The surface this binder covers is made of stretches of helix and the loop that runs between them, with nonpolar side chains lying among polar and charged ones. It belongs to a Myb/SANT-like domain-containing protein from Rhododendron, and the sequence shown may be just one domain of it.

Target sequence: MASRPPPRHNWVQAEEILLISVLKSMVESQLWTTRSGHFRPSYLSYLKRIMDSDFPNAAIEEWHIEAKVKKWRRTCFIIVDLLDRPGFEWDASQNMVVAEDDVWTAFLQVNRQARVARDVQFPMLDDWRVCFIPPPDEPEE

The starting design, a minibinder of 86 residues: SLEEKRRRFRRVARELADVDPGEDPKEVRARLERARVEYFRALKEERMGDDDELDVPEEVLEEMFEAHAIARDAFLSFMARKRAAQ

Computed backbone of the complex, before any changes:
């Protein structure tokens, strides 16, 4: 029997905006990420300390943060994969993956996980790309 | 140097008290964030080098948290001035 999942946090927009902003800063400064693209072990405790400071009554725990970041990362990879396939395009005015219905229907038969991206707006996709899609290696000086 | 980047970040944060309230909040935030990222890169370089296995030292964590509080307070103050001017 599967164990009961941990309690979920109901994220509001202000909390998500702070979280993605701090994640971007951590990645861009290279302080919390390794050369392999993994976060250093204490990154969740730092994020929790920030969230507690700015939202002291939200009761946000490390596992809430970890779950959110993992979901963002997973969704980001799904969208990037979709946009590499013929028939799927990005509509920048809507912040949405667009394709004809038959293209969606055919693809979802072989990858039901992609249904999370159908008819959903992703205004944070550019931020997710900064956080989760490593840039090409920078040349050495 | 780290000391130069730390001073520059703190100066940018202080200067937000004098920014015209009509300025675009996205641009004001971006200026503050650029200074913080440069400071944090210098902090990483000076205190952590290239060791991918090390966690972030406690003294670095404290500097990072203090910098967050400084930036948050500076930006909230700017936004309060902006609302008062509207």

The binder meets the target with its second helix, its third helix and the loop joining them. Every structure and binding outcome here is a computer prediction, and none has been measured. Each variant is built from and compared with the reference, meaning the best design so far.

## Variant 1: position 82

Changing lysine 82 to histidine makes no appreciable difference to predicted binding. The position is near the end of the binder's third helix, where neither side chain keeps a steady hold on the target. The reference stays.

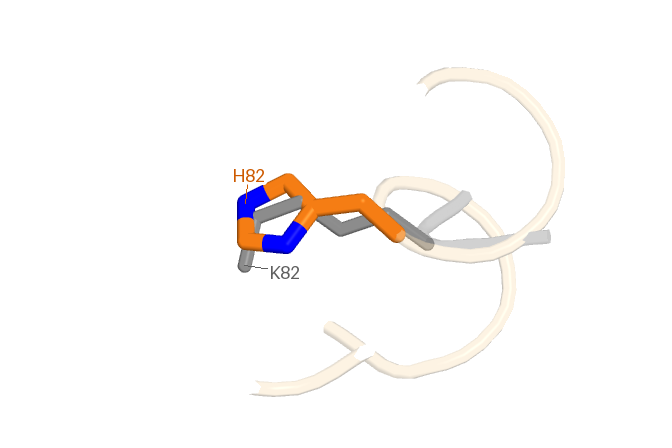
Lysine 82 to histidine, with the old side chain gray and the new one orange; target residues, blue in these close-ups, are too distant to be drawn here. Each close-up shows one of several predicted models, with close polar atoms joined by dashes; the text counts only contacts that most of the models share.

## Variant 2: position 54

Leucine 54 to isoleucine, in the binder's loop, is computed to be favorable. Both residues hydrogen bond to the target's Arg40 through their backbone, so the contacts do not explain the gain. Isoleucine branches closer to the backbone and may steady the loop. This variant becomes the reference.

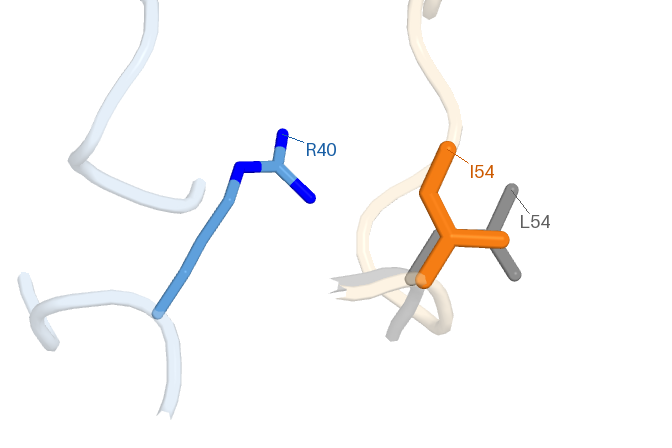
Leucine 54 to isoleucine, beside the target's Arg40.

## Variant 3: position 44

With lysine 44 to leucine, in the second helix, the design is a far poorer predicted binder. Leucine rests against the target's Gln30 and Leu31 just as lysine does. Elsewhere, however, the binder's Asp51 loses its backbone hydrogen bond to the target's Arg40, and the binder's Val56 leaves the target's Leu31. A long, positively charged side chain here may help position the acidic binder loop. Lysine is kept.

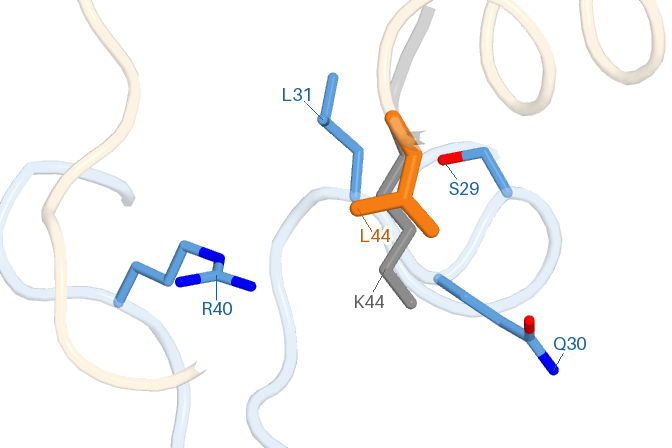
Lysine 44 to leucine, with the target's Ser29, Gln30, Leu31 and Arg40.

## Variant 4: position 65

Replacing phenylalanine 65 with serine is predicted to be harmful. From the third helix, the ring lies across the target's Arg49, Ile50 and Ser53, whereas serine only grazes that area. The salt bridge to the target's Arg49 also passes from the binder's Glu62 to its Glu58. The likely cost is the lost nonpolar cover, and phenylalanine stays.

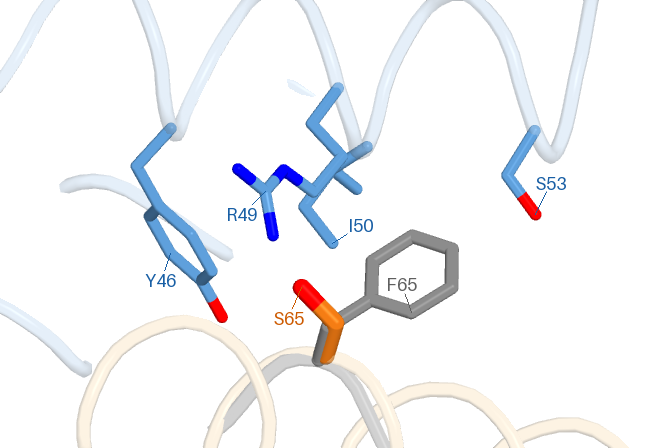
Phenylalanine 65 to serine, with the target's Tyr46, Arg49, Ile50 and Ser53.

## Variant 5: position 40

Phenylalanine 40 to leucine, in the second helix, leaves the design less likely to bind, by the model. The ring leans on the target's Ser29, while leucine hardly reaches Ser29 or Leu31. The binder's Met64 gains a backbone hydrogen bond to the target's Tyr46, but its Val56 and Val60 both come off the target's Leu31. That loosening may matter more than the local change. The reference is unchanged.

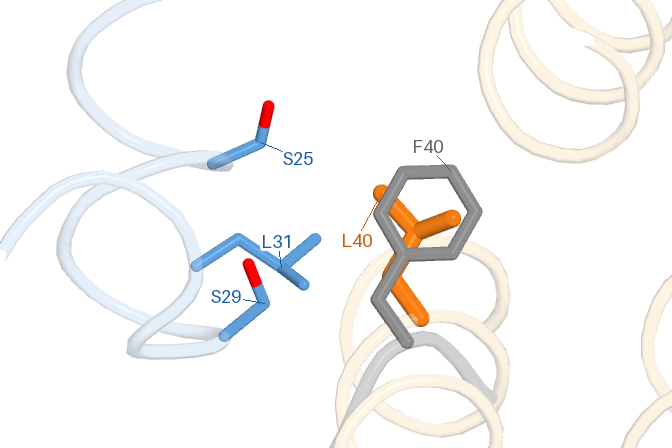
Phenylalanine 40 to leucine, near the target's Ser25, Ser29 and Leu31.

## Variant 6: position 52

In the loop, aspartate 52 to proline is computed to be unfavorable. Aspartate sits against the target's Thr34 and Arg35, bonding to both the backbone and the charged side chain of that arginine. Proline keeps only the Thr34 contact. Losing Arg35 plausibly outweighs a new backbone hydrogen bond from the binder's Gly49 to the target's Arg40, and aspartate is retained.

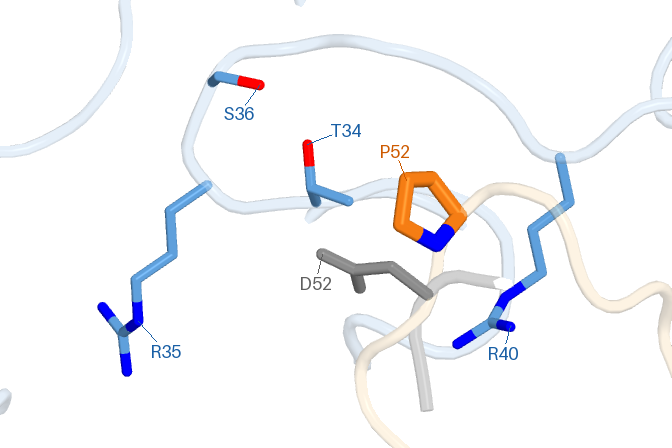
Aspartate 52 to proline, with the target's Thr34, Arg35, Ser36 and Arg40.

## Variant 7: positions 61 and 62

Together, leucine 61 to glutamine and glutamate 62 to aspartate give a better predicted binder. Leucine lies against the target's Trp32 and Tyr46. Glutamine keeps the Trp32 contact and uses its amide to hydrogen bond to the target's Ser42, while the shorter acid at 62 preserves the salt bridge to the target's Arg49. Further along the third helix, the binder's Met64 and Phe65 gain backbone hydrogen bonds to the target's Tyr46. This comparison cannot divide the credit, and both replacements enter the reference.

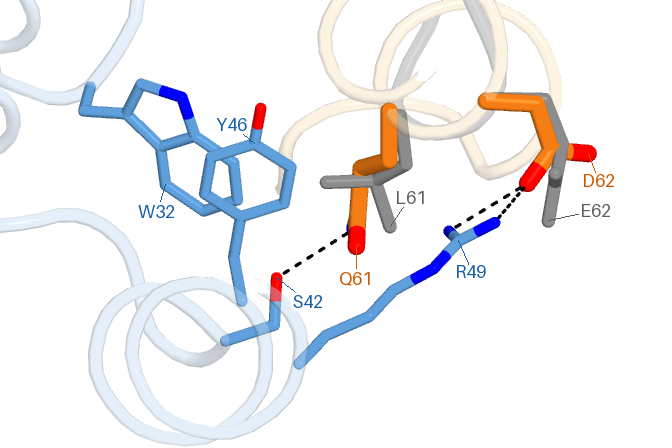
Leucine 61 to glutamine and glutamate 62 to aspartate, facing the target's Trp32, Ser42, Tyr46 and Arg49.

## Variant 8: position 41

The model finds binding less likely after arginine 41 to asparagine. Arginine reaches from the second helix to hydrogen bond with the backbone of the target's Glu28 and to rest on Ser29. Asparagine, apparently too short, just brushes them. The binder's Asp50 and Asp52 also lose polar links to the target's Arg35, as does its Gln61 to the target's Ser42. Arginine remains.

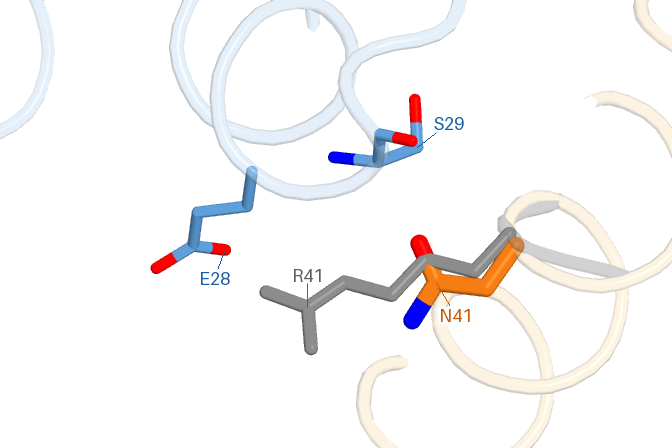
Arginine 41 to asparagine, by the target's Glu28 and Ser29.

## Variant 9: position 29

Arginine 29 to tyrosine, early in the second helix, is computed to be neutral. Arginine has no lasting partner, while tyrosine hydrogen bonds to the target's Ser21. The binder's Val56 now meets the target's Arg40, but its Glu33 sits close to the target's like-charged Glu28. These effects may cancel, and the variant is not adopted.

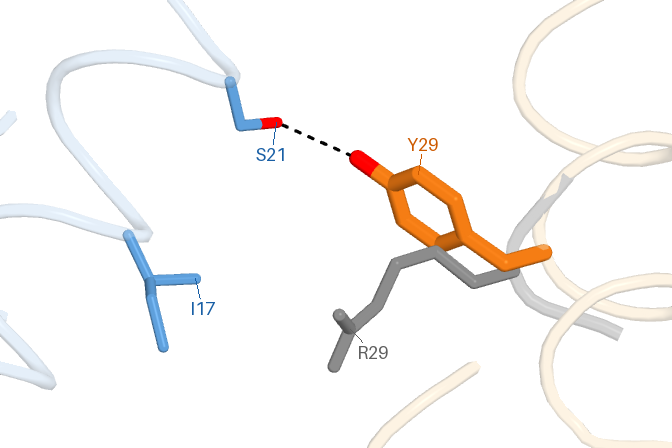
Arginine 29 to tyrosine, near the target's Ile17 and Ser21.

## Variant 10: positions 44 and 52

Pairing lysine 44 to leucine with aspartate 52 to lysine is predicted to be harmful. Leucine again keeps the contacts with the target's Gln30 and Leu31. Aspartate, which in this reference forms salt bridges with the target's Arg35 and Arg40, gives way to a positive side chain that only skims the target's Thr34. Repulsion is plausible, but Leu44 is already unfavorable alone, so the lysine's share is unknown. Neither is kept.

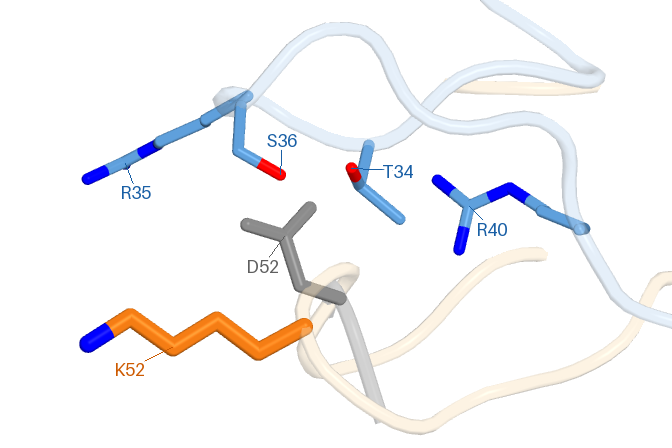
Aspartate 52 to lysine, with the target's Thr34, Arg35, Ser36 and Arg40.

## Variant 11: position 40

Phenylalanine 40 to alanine makes the design more likely to bind, by the model. The ring, now resting on the target's Leu31, is reduced to a methyl group with little contact, and the binder's Met48 also leaves that leucine. In exchange, the binder's Val37 settles against the target's Ser25 and Ser29. A very small residue may let the second helix seat more closely, although leucine's result shows that merely shrinking the ring is not enough. Alanine joins the reference.

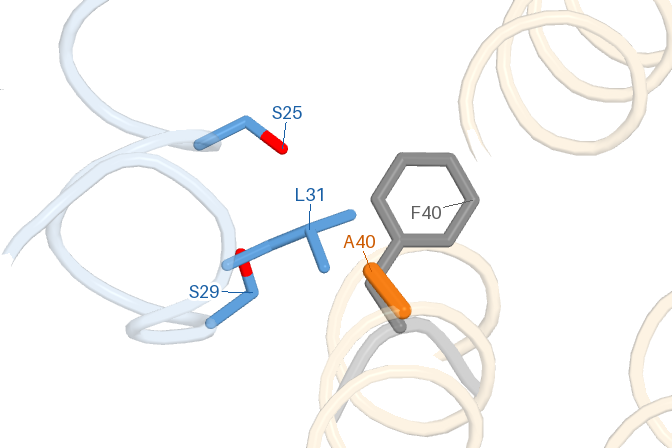
Phenylalanine 40 to alanine, near the target's Ser25, Ser29 and Leu31.

## Variant 12: positions 44 and 50

Lysine 44 to arginine, combined with aspartate 50 to lysine, is predicted to be harmless but brings no gain. Arginine keeps lysine's packing and adds a hydrogen bond to the target's Gln30. In the loop, position 50 loses its backbone hydrogen bond to the target's Arg35, and the binder's Asp52 loses its salt bridge to the target's Arg40. The result fits a preference for a long, positive residue at 44, though opposing effects could be hidden. The reference stands.

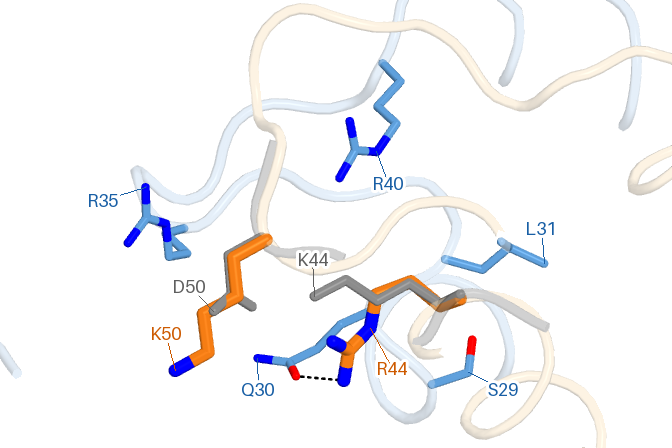
Lysine 44 to arginine and aspartate 50 to lysine, with the target's Gln30, Leu31, Arg35 and Arg40.

## Variant 13: position 37

Predicted binding holds about level with valine 37 to leucine. Valine touches the target's Ser25, Glu28 and Ser29, and leucine keeps Glu28 and Ser29. Although the binder's Val56 slips off the target's Leu31, this part of the second helix seems to accept either nonpolar side chain. Valine stays.

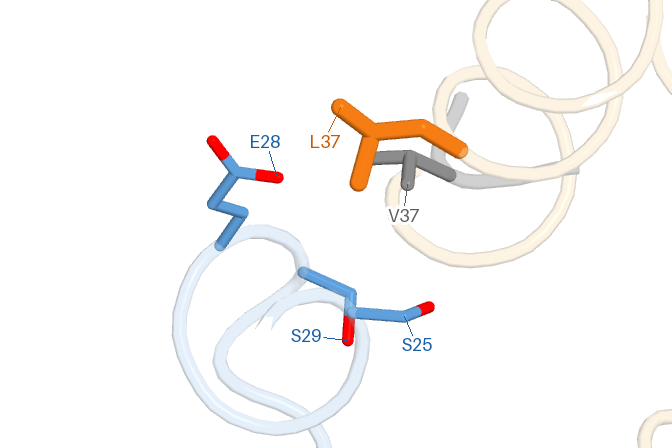
Valine 37 to leucine, against the target's Ser25, Glu28 and Ser29.

## Variant 14: position 52

The replacement of aspartate 52 with methionine is computed to be neutral. The salt bridges vanish, yet methionine still lies along the target's Thr34 and Arg35, and it takes over from the binder's Asp51 in making a backbone hydrogen bond to the target's Arg40. Negative charge thus appears dispensable if the side chain stays against Arg35, which neither proline nor lysine does. The reference keeps aspartate.

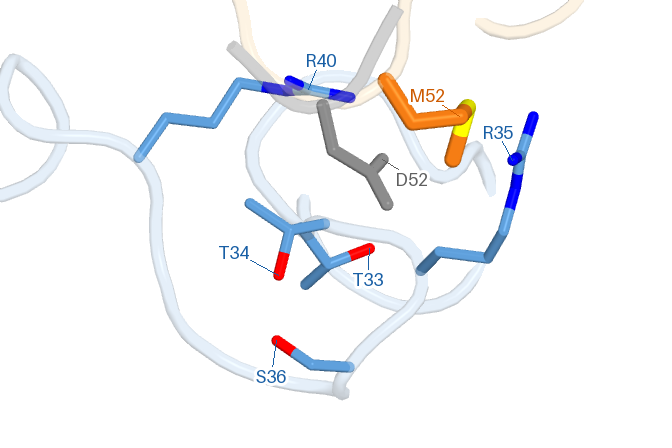
Aspartate 52 to methionine, with the target's Thr34, Arg35 and Arg40.

## Variant 15: position 65

A poorer predicted binder results from phenylalanine 65 to aspartate. The acid forms a salt bridge with the target's Arg49, but the binder's Asp62 loses its own. Packing on the target's Ile50 and Ser53 disappears, along with the backbone hydrogen bonds to its Tyr46. As with serine, a small polar group seems a poor substitute for a broad ring, so phenylalanine remains.

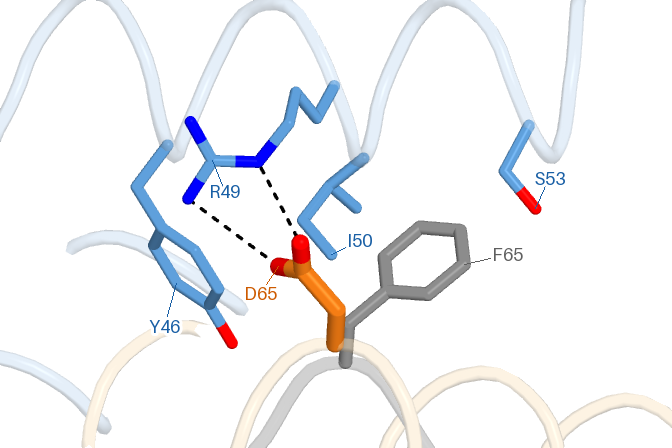
Phenylalanine 65 to aspartate, with the target's Tyr46, Arg49, Ile50 and Ser53.

## Variant 16: positions 40 and 54

Alanine 40 to glutamate, made along with isoleucine 54 to leucine, is computed to be unfavorable. Glutamate gains a hydrogen bond to the target's Ser25, and position 54 keeps its backbone bond to the target's Arg40, but the binder's Gln61 lets go of the target's Ser42. Since the pair also undoes an earlier gain at 54, glutamate cannot be singled out. Both are discarded.

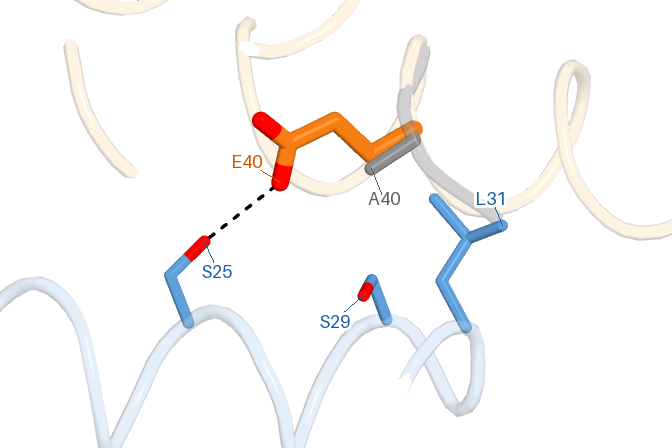
Alanine 40 to glutamate, near the target's Ser25, Ser29 and Leu31.

## Variant 17: position 61

Changing glutamine 61 to leucine is predicted to be harmful. Leucine packs against the target's Trp32, Ser42 and Tyr46 but cannot make glutamine's hydrogen bond to Ser42, and the binder's Phe65 loses its backbone bond to the target's Tyr46. New hydrogen bonds from the second helix to the target's Ser25 do not compensate. Because the binder's Asp62 is still present, this variant isolates a benefit of glutamine, probably from its polar tip. Glutamine stays.

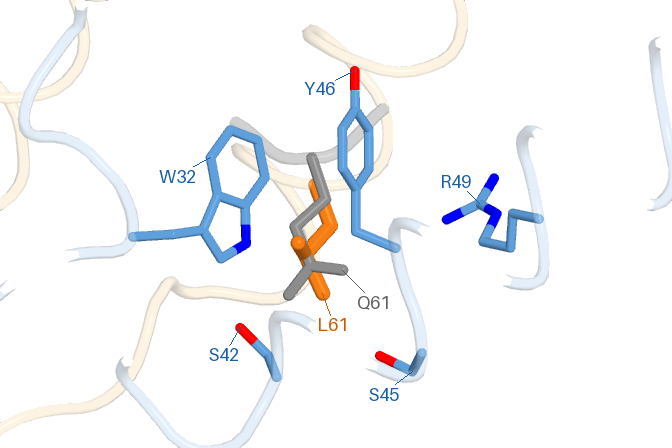
Glutamine 61 to leucine, with the target's Trp32, Ser42, Tyr46 and Arg49.

## Variant 18: position 76

Leucine 76 to glutamate is predicted to be harmless, with no real benefit. Neither residue makes steady contact with the target from this late part of the third helix, which may be why the added charge matters so little. The reference is unchanged.

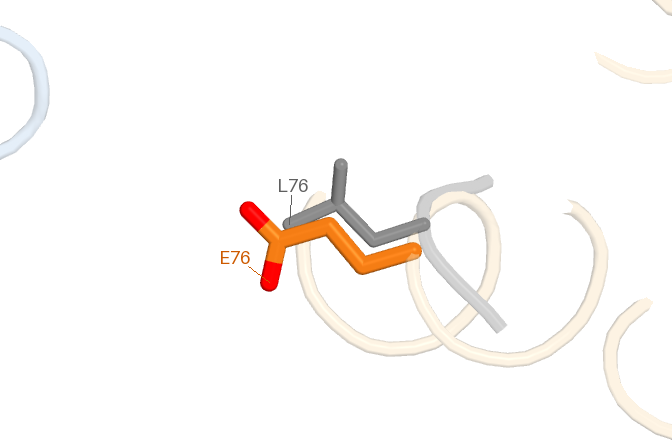
Leucine 76 to glutamate, with no target residue near enough to draw.

## Variant 19: positions 40 and 52

With alanine 40 to methionine and aspartate 52 to valine, the design is less likely to bind, by the model. Methionine reaches the target's Leu31, but the binder's Val60 loses it. Valine lies against the target's Thr33 and Arg40, giving up aspartate's salt bridges and its hold on the target's Arg35. The binder's Asp50 and Gln61 lose hydrogen bonds too. Either replacement could be responsible, and neither is carried forward.

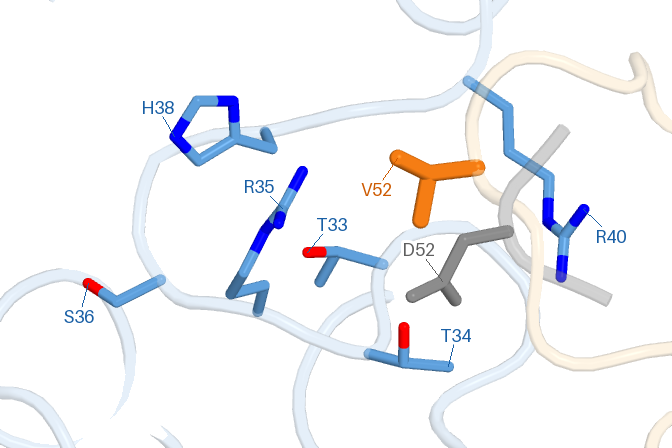
Aspartate 52 to valine, with the target's Thr33, Thr34, Arg35 and Arg40.

## What this target asks of a binder

The best design overall is variant 11, which carries Ala40, Ile54, Gln61 and Asp62. It is a far better predicted binder than the starting design, and the model is confident of its interface.

Final sequence: SLEEKRRRFRRVARELADVDPGEDPKEVRARLERARVEYARALKEERMGDDDEIDVPEEVQDEMFEAHAIARDAFLSFMARKRAAQ

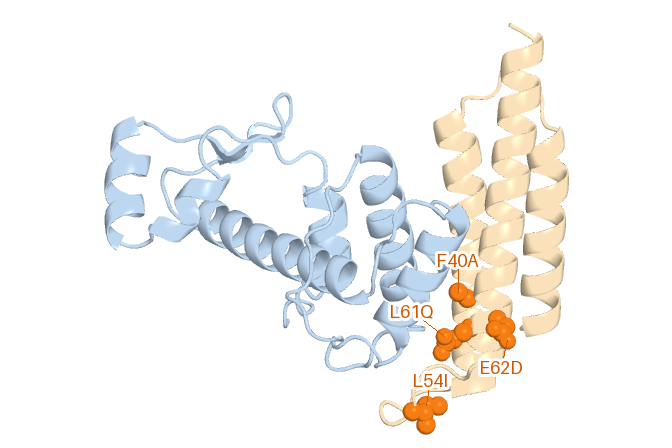
The final complex, with the target pale blue, the binder pale orange and the side chains that differ from the start as orange spheres.

On the binder's second helix, the predictions favor valine or leucine at 37 and alanine at 40. They also favor long, positive side chains at 41 and 44, where arginine reaches the backbone of the target's Glu28 and lysine lies on its Gln30 and Leu31.

In the binder's loop, they favor isoleucine over leucine at 54, and a residue at 52 that stays against the target's Arg35, either aspartate or methionine. Backbone hydrogen bonds to the target's Arg35 and Arg40, and the binder's Asp55 bonding to the target's Ser42, complete this stretch.

On the third helix, they favor glutamine at 61 for the target's Ser42 and phenylalanine at 65 over its Arg49, Ile50 and Ser53, with an acid at 62 accompanying both. The binder's Val56, Val60 and Met64 cover the nonpolar patch around the target's Leu31, while its His68 and Arg72 engage the target's Asp54, though none of these is tested by replacement.

The predictions argue most strongly against leucine at binder position 44. They also disfavor leucine at 40 or 61, asparagine at 41, proline at 52 and small polar residues at 65. An added hydrogen bond or salt bridge is no guarantee of better predicted binding, so each replacement has to be judged by what happens across the whole interface.